# Minibinder variants against a plant autophagy-related protein

The target is an autophagy-related protein from Mesangiospermae.

Target sequence: MAKSSFKLEHPLERRQAEAARIREKYPDRIPVIVEKAERSDIPDIDKKKYLVPADLTVGQFVYVVRKRIKLSSEKAIFIFIKNTLPPTAALMSSIYEENKDEDGFLYMTYSGENTFGF

Starting minibinder sequence: PSLEERVRAVTARLEAILSIAVDLPYKEVDKIIRVLEVEERRQTNPRIKEVYKIYIKILKALPYPQ

Backbone model:
């Protein structure tokens, strides 16, 4: 997480201000940053920032990411929060409250492998 | 058609819409969401309504409004 390209491109003050504006304007949505794990051969994602409904499940969000990267149906994808696979049935709002960054975004990393080495 | 056939047909249509929507601008995805919300309200079968609700939530996760 310290090596997030979103964090490298945007100073903390700007990230905090953006997350706060999003939460104020869209209180029923969760601001999420999605990035590819290093060393994964899975396709890159073209958009990192997502504003997801609070009642979306983790599994439903994995489906969104799969569609964004146009991953073929036979290829696996795994989405991690703080090096851990979250439960697919968990609500994004619950994950957010437990795992949000100091800047107010939830950071998620995707990989083609079920490994914790990112 | 049976309920199962209807569910499959609705799911296939909504999946096709999602596949197109991933490449659309925010404004166009928002229009699709509004149309699908109207369609969902018109459904009487709770299983079909649930399919619509799931895809509407997924579509709402695609656009990032400014």
């Amino acid at each position: 997480m310290a090596k997030s390209s979103f964090k490298l491109e945007h100073p903390l003050e700007r990230r905090q201000a953006e997350a706060a504006r999003i939460r104020e304007k869209y209180p029923d949505r969760i601001p999420v940053i999605v990035e590819k794990a290093e060393r994964s051969d899975i396709p890159d994602i073209d958009k990192k920032k997502y504003l997801v409904p609070a009642d979306l499940t983790v599994g439903q969000f994995v489906y969104v990411v799969r569609k964004r990267i146009k991953l073929s149906s036979e290829k696996a994808i795994f989405i991690f929060i703080k090096n851990t696979l979250p439960p697919t049935a968990a609500l994004m709002s619950s994950i957010y409250e437990e795992n949000k960054d100091e800047d107010g975004f939830l950071y998620m990393t995707y990989s083609g492998e079920n490994t914790f080495g990112f | 058609p049976s309920l199962e056939e209807r569910v499959r047909a609705v799911t296939a249509r909504l999946e096709a819409i999602l596949s197109i929507a991933v490449d659309l601008p925010y404004k166009e995805v928002d229009k699709i969401i509004r149309v699908l919300e109207v369609e969902e309200r018109r459904q009487t079968n709770p299983r079909i309504k649930e399919v619509y609700k799931i895809y509407i939530k997924i579509l709402k996760a695609l656009p990032y409004p400014q």

All structures and binding effects described here are computed predictions, not laboratory measurements.

## Round 1: K60→M

True or false: relative to the starting design, the binder mutation K60→M is predicted to favor binding. True.

In the binder's third helix, K60 rests against target P53 and forms a backbone hydrogen bond with target R29. Methionine keeps both and also packs against R29. An uncharged, flexible side chain probably makes a better neighbor for that arginine than another positive charge does. This variant becomes the baseline, the design on which further mutations are made and judged.

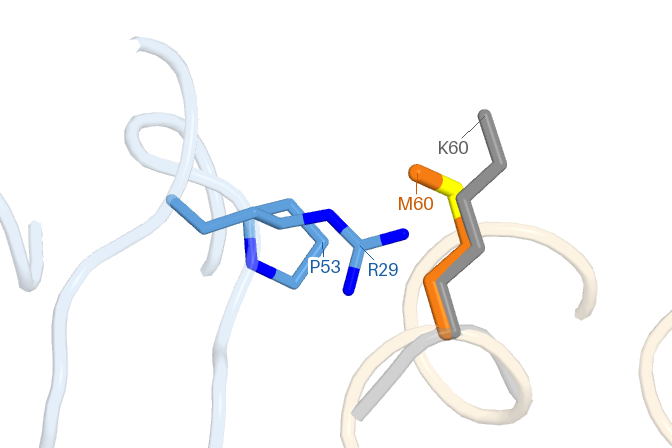
K60→M beside target R29 and P53, with the old side chain in gray, the new one in orange and target residues in blue. The close-ups each come from a single predicted structure, whose polar contacts are dashed; the description keeps to bonds found in a majority of the models.

## Round 2: L18→K

Where does the L18→K variant land relative to the baseline in predicted binding? Far below it.

L18, in the binder's first helix, lies against target Y63 and K67. With lysine there, the complex cannot be modelled with confidence. A plausible reading is that the mutation removes a hydrophobic contact while bringing a positive charge up to target K67. The baseline keeps L18.

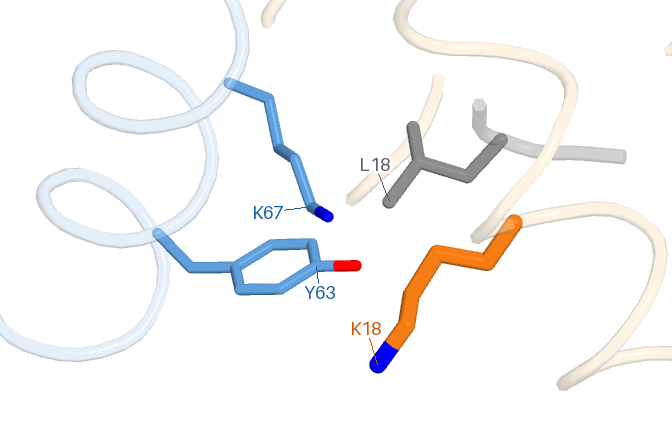
L18→K with target Y63 and K67.

## Round 3: A61→Y

Does A61→Y damage predicted binding? It does; binding suffers badly.

A61 in the binder's third helix fits against target V52 and V64. The tyrosine variant yields no reliable bound structure, so its contacts are unknown. Alanine's methyl group suits a close approach between the proteins, and an aromatic ring probably needs more room than this spot offers. Alanine stays.

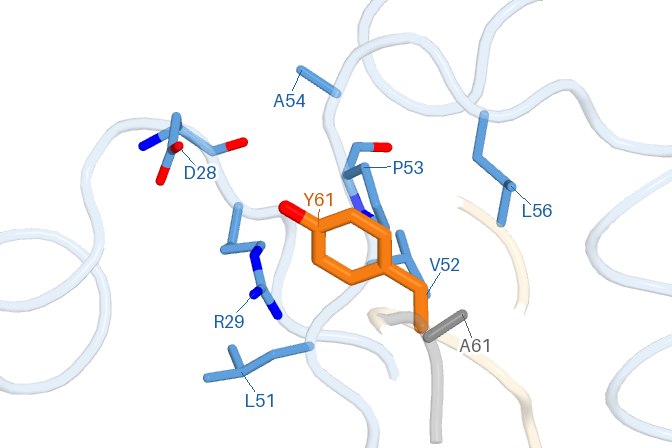
A61→Y laid onto the earlier design's pose, near target residues including L51, V52, P53 and L56.

## Round 4: E15→D

Is E15→D expected to enhance or reduce affinity? It is expected to do neither.

E15 in the binder's first helix makes a hydrogen bond to target Y63 and a salt bridge with target K67, and the shorter aspartate preserves both. Elsewhere, binder S19 gains a hydrogen bond to target K67, while binder K57 loses one to the backbone of target D55 and binder I58 leaves target Y63. The gains and losses may cancel. The mutation is not carried forward.

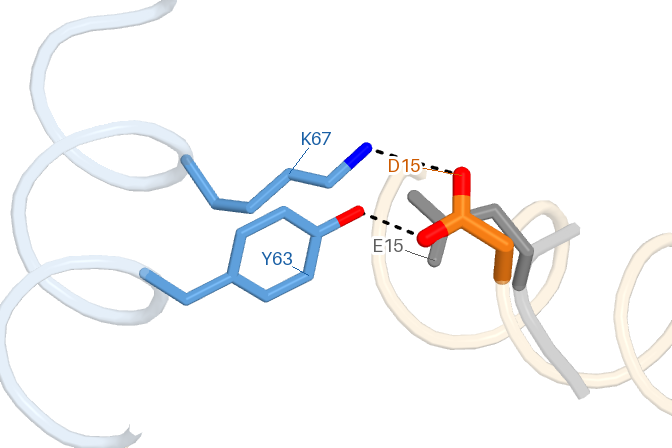
E15→D with target Y63 and K67.

## Round 5: V22→W

True or false: relative to the baseline, V22→W is predicted to favor binding. False; it is predicted to disfavor it.

Binder V22, in the first helix, sits against target K67 and has a backbone hydrogen bond with target R68. The placement of the tryptophan variant is uncertain. Its much larger side chain may keep the helix from approaching as closely as valine allows. V22 is retained.

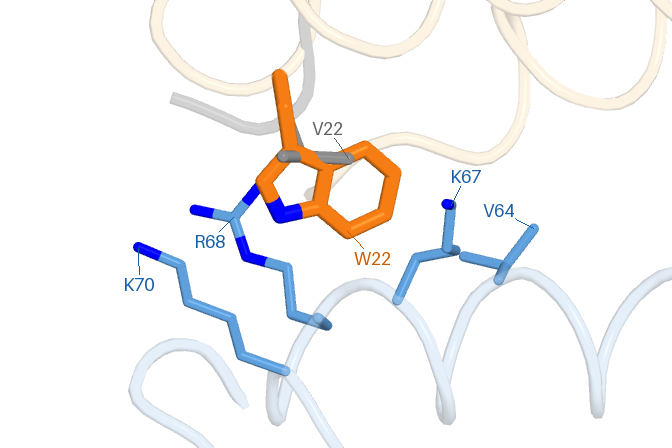
V22→W among target V64, K67, R68 and K70.

## Round 6: A61→R

Where is the A61→R variant predicted to land relative to the baseline? Far below it.

As with tyrosine, no trustworthy pose emerges. Arginine is long and charged, a poor match for target V52 and V64, the hydrophobic neighbors of the original alanine. Since aromatic and charged replacements fare similarly, bulk is the likely shared problem. The binder keeps A61.

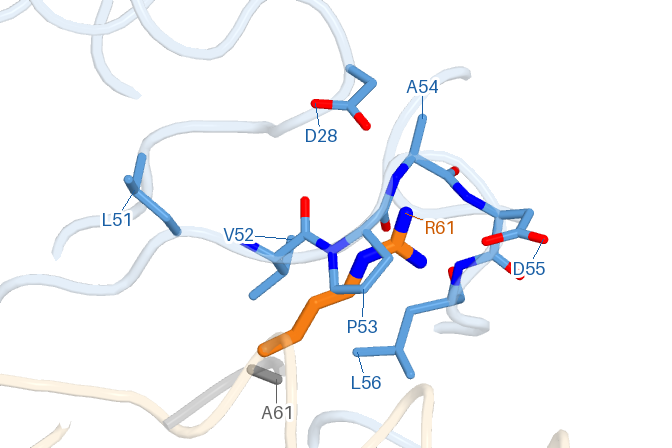
A61→R laid onto the earlier design's pose, near target residues including V52, P53, D55 and L56.

## Round 7: D23→W

Does D23→W damage modelled binding? It does, and severely.

D23 in the binder's first helix forms a salt bridge with K70, in a target loop. Tryptophan has no negative charge to offer the lysine and is far bulkier. Either difference could matter, and the predicted complex is too uncertain to separate them. Aspartate remains.

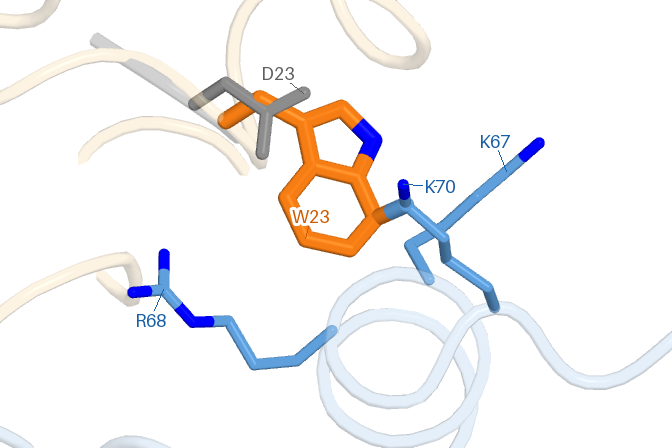
D23→W with target K67, R68 and K70.

## Round 8: P63→M

Is P63→M expected to be affinity-enhancing or affinity-reducing? It is expected to be enhancing.

P63, in the loop after the binder's third helix, has no consistent contact with the target. With methionine, the backbone at this position hydrogen bonds to the backbone of target L51. Binder K57 also gains packing with target P53, and binder Y64 with target E18. Proline restricts the backbone and lacks an amide hydrogen, so removing it may matter more than adding methionine. M63 joins M60 in the baseline.

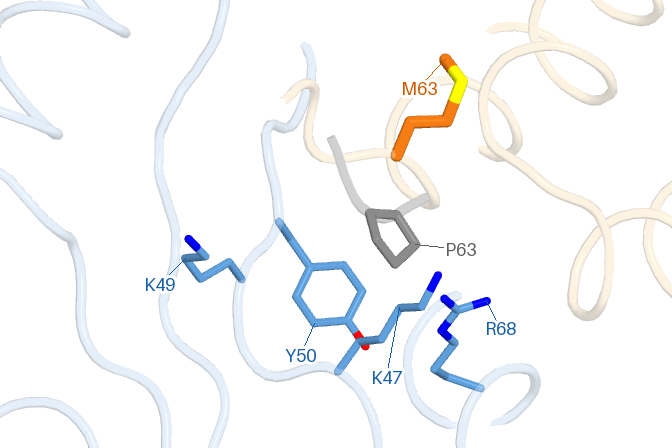
P63→M with target K47, K49, Y50 and R68.

## Round 9: L18→E

True or false: L18→E is predicted to bind better than the baseline. False; it is predicted to bind far worse.

Glutamate stays against target Y63 and adds a hydrogen bond to it, but gives up leucine's packing with target K67. Meanwhile, binder E15 loses both its hydrogen bond to target Y63 and its salt bridge with target K67. Acidic side chains a helical turn apart may repel each other or compete for the same partners. The mutation is dropped.

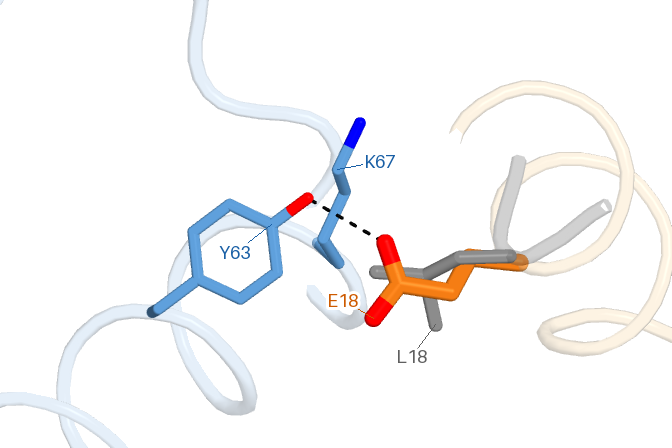
L18→E with target Y63 and K67.

## Round 10: L18→Y

Where do the predictions place L18→Y relative to the baseline? Far below it.

Like leucine, tyrosine lies against target Y63 and K67. Binder Y55 gains packing and a hydrogen bond with target Y63, and binder P65 reaches target I22. However, binder E15 loses its hydrogen bond to target Y63, and binder M63 its backbone bond to target L51. The ring seems to shift the interface at a cost the new contacts do not repay. Leucine stays.

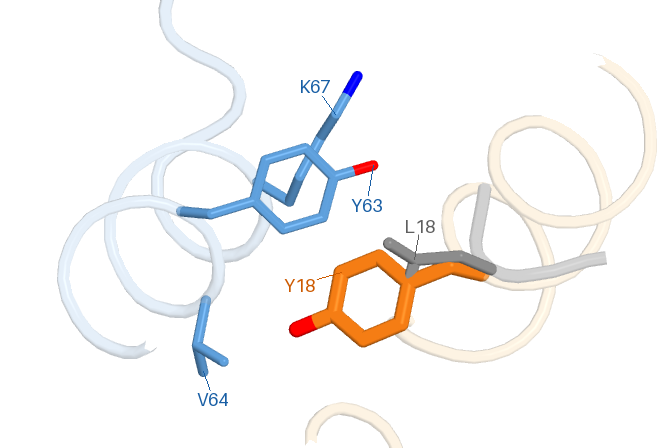
L18→Y with target Y63, V64 and K67.

## Round 11: E15→Y

Is E15→Y predicted to damage binding? It is; binding suffers greatly.

Tyrosine packs against target Y63 and K67 and hydrogen bonds to that lysine. Gone are glutamate's salt bridge with K67 and hydrogen bond to Y63, along with the contact between binder A61 and target V52. Given that aspartate is tolerated here, the negative charge is probably what this position needs. The baseline is unchanged.

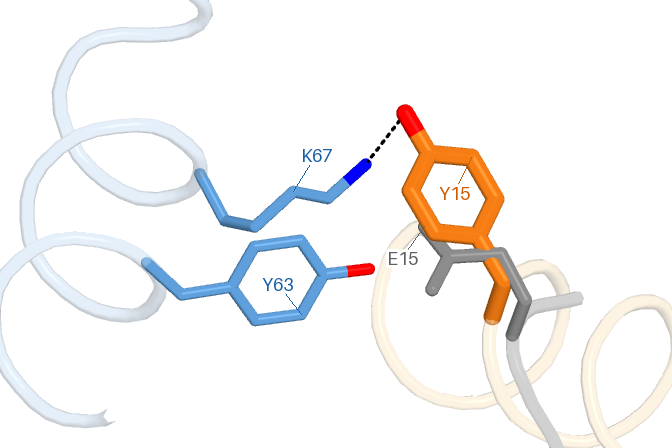
E15→Y with target Y63 and K67.

## Round 12: D23→Q

Is D23→Q expected to raise or lower affinity? It is expected to lower it.

Neutral glutamine loses the salt bridge with target K70 and only grazes target R68. Binder E15 gains packing with target Y63 and binder S19 a hydrogen bond to target K67, while binder M63 loses its backbone bond to target L51. Together with the tryptophan result, this suggests that the charge pair matters and polarity alone cannot replace it. The binder keeps D23.

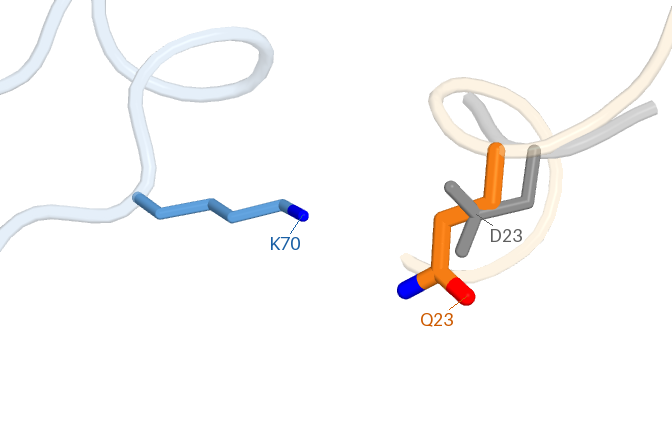
D23→Q with target K70.

## Round 13: L62→W

True or false: relative to the baseline, L62→W favors computed binding. False; it strongly disfavors it.

L62 in the binder's third helix only brushes target V64. Tryptophan makes fuller contact with target V64 and K67, but binder V22 loses its own packing against that lysine. The large ring may crowd the place where the first helix meets the target, though the contacts alone do not explain so large a drop. Leucine is kept.

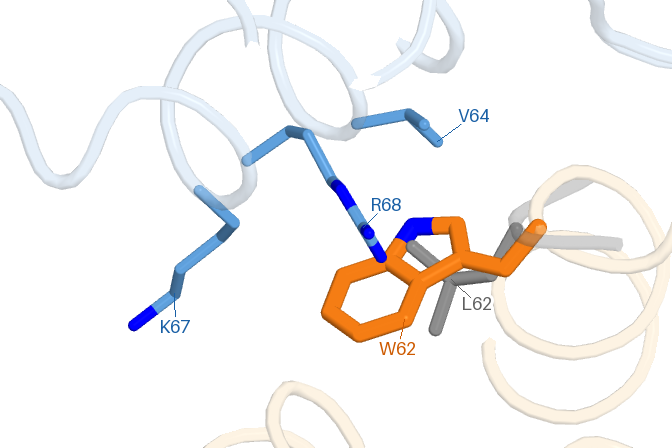
L62→W with target V64, K67 and R68.

## Round 14: K57→A

Where does K57→A land against the baseline in predicted binding? Far below it.

In the baseline, K57 on the binder's third helix lies along target P53 and D55 and forms a salt bridge with the aspartate. Alanine makes only faint contact with target P53 and L56, and the backbone bond between binder M63 and target L51 disappears. Lysine likely contributes both reach and charge, which alanine removes together. K57 stays.

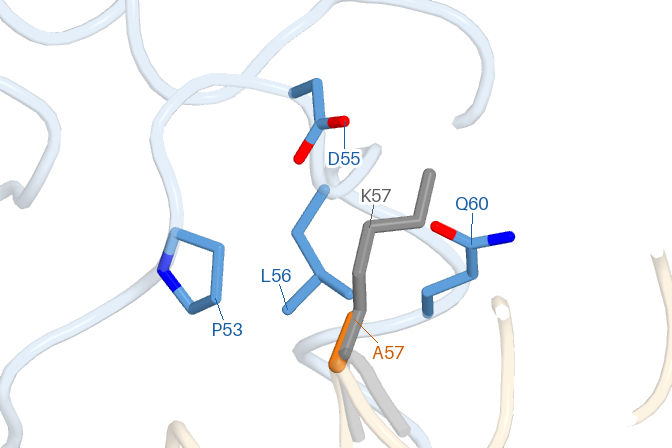
K57→A with target P53, D55, L56 and Q60.

## Round 15: E15→D

With M63 now in the binder, does E15→D damage predicted binding? It doesn't; binding improves.

Aspartate again keeps the hydrogen bond to target Y63 and the salt bridge with target K67, and now also packs against Y63. Binder S19 gains a hydrogen bond to target K67, while binder V22 and K57 gain packing with target R68 and L56, respectively. In exchange, binder A61 leaves target V64, and binder M63 and P65 lose their contacts with target L51.

These mixed changes do not clearly explain the gain. The same mutation is neutral in round 4, so its effect may depend on the rest of the binder. D15 enters the baseline.

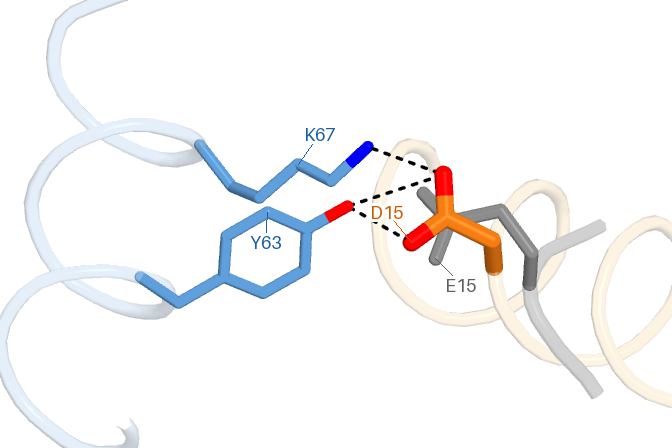
E15→D beside target Y63 and K67.

## Round 16: L18→W

Is L18→W expected to enhance or reduce affinity? It is expected to reduce it sharply.

Tryptophan retains leucine's contacts with target Y63 and K67 and extends to target V64. Binder I58 gains target Y63 but loses target Q60, and binder A61 regains target V64. Binder D15 no longer packs against target Y63, and binder M60 loses its backbone bond with target R29. With charged and aromatic replacements all faring poorly, the position appears to need a moderately sized aliphatic side chain. L18 stays.

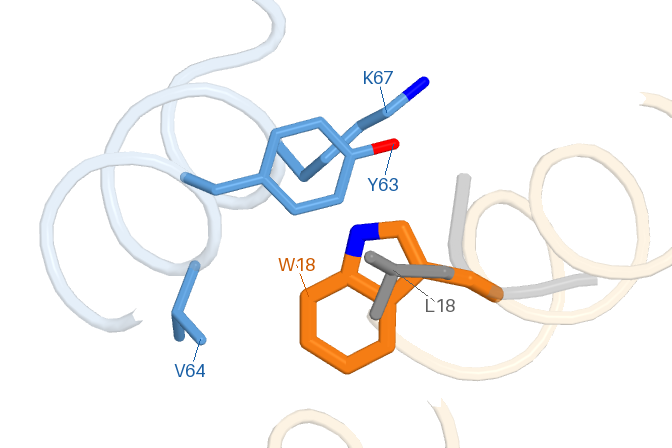
L18→W with target Y63, V64 and K67.

## Round 17: I58→F

True or false: relative to the baseline, I58→F is predicted to favor binding. True, and by a wide margin.

I58 in the binder's third helix touches target Q60 and V64. Phenylalanine keeps these and spreads onto target L56 and Y63. Binder D15 and L18 stop packing against that tyrosine, apparently an affordable loss. The flat ring probably fills this largely hydrophobic patch more completely than branched isoleucine can. F58 is carried forward.

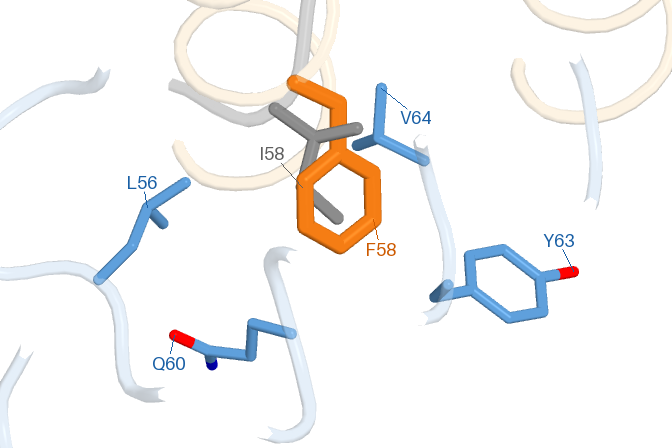
I58→F with target L56, Q60, Y63 and V64.

## Round 18: Y26→N

Where is the binder's Y26→N variant predicted to land relative to the baseline? About on par.

Binder Y26, in the second helix, makes only glancing contact with the target's own Y26, and asparagine has no lasting contact. Binder P65 regains target L51, while binder V22 loses its backbone bond with target R68, and binder A61 and L62 lose target F61 and Y50, respectively. The position seems peripheral enough to tolerate the change. The baseline keeps tyrosine.

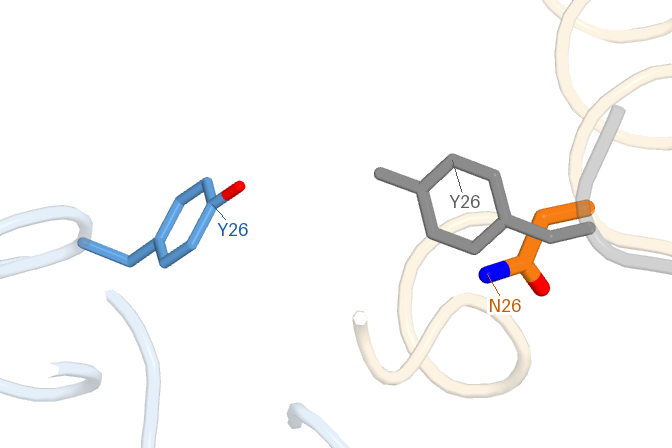
The binder's Y26→N with target Y26.

## Round 19: F58→Y

Does F58→Y damage predicted binding? It doesn't; binding is about the same.

Tyrosine covers target L56, Q60, Y63 and V64 just as phenylalanine does, and no new hydrogen bond appears. The shared aromatic ring is therefore the likely source of the benefit at this position. The binder retains F58.

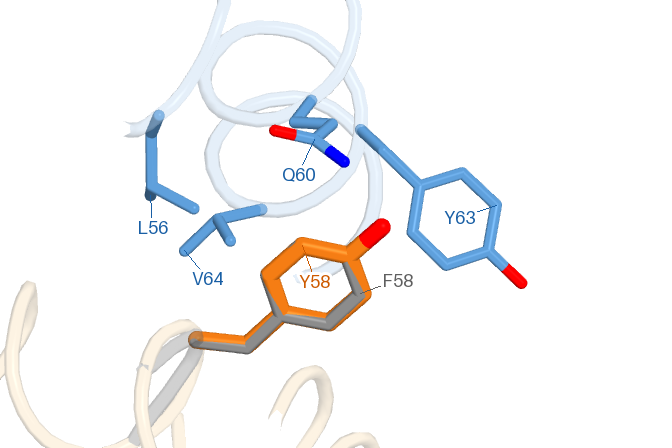
F58→Y with target L56, Q60, Y63 and V64.

## The final design: E15→D/I58→F/K60→M/P63→M

The best design overall is the one from round 17. Its predicted binding is far better than that of the starting design, and its interface is modelled with confidence.

Final sequence: PSLEERVRAVTARLDAILSIAVDLPYKEVDKIIRVLEVEERRQTNPRIKEVYKIYIKFLMALMYPQ

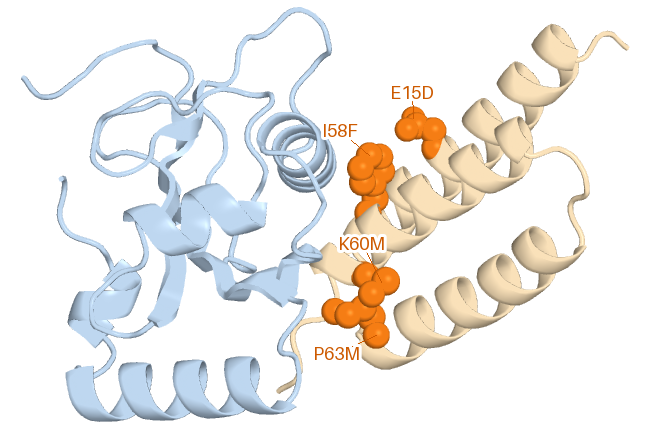
The final complex, with the target in pale blue, the binder in pale orange and side chains that differ from the start as orange spheres.

## What this target wants from a binder

On the binder's first helix, the predictions favor acidic residues at 15 and 23, paired with target K67 and K70. Aspartate at 15 matches or beats glutamate, depending on the background. Between these positions, aliphatic L18 and V22 rest against target K67, and binder S19 hydrogen bonds to it.

On the third helix, they favor an aromatic ring at 58, either phenylalanine or tyrosine, over target L56, Q60, Y63 and V64. Around it belong a long, positive side chain at 57 for target D55, methionine rather than lysine at 60 beside target R29, and a small alanine at 61 against target V52.

In the binder's following loop, methionine is preferred to proline at 63, although its backbone bond does not persist in the final model. Binder Y64 hydrogen bonds to target E18 and nestles among target I22, K49, Y50, L51 and F105, while binder P65 meets target I22 and Y26. Neither 64 nor 65 is mutated here, so their importance is inferred from contacts alone.

The predictions disfavor removing the charges at binder positions 15, 23 and 57, placing a charge at 18, and putting bulky side chains at 18, 22, 61 or 62, even when the larger residue touches more of the target.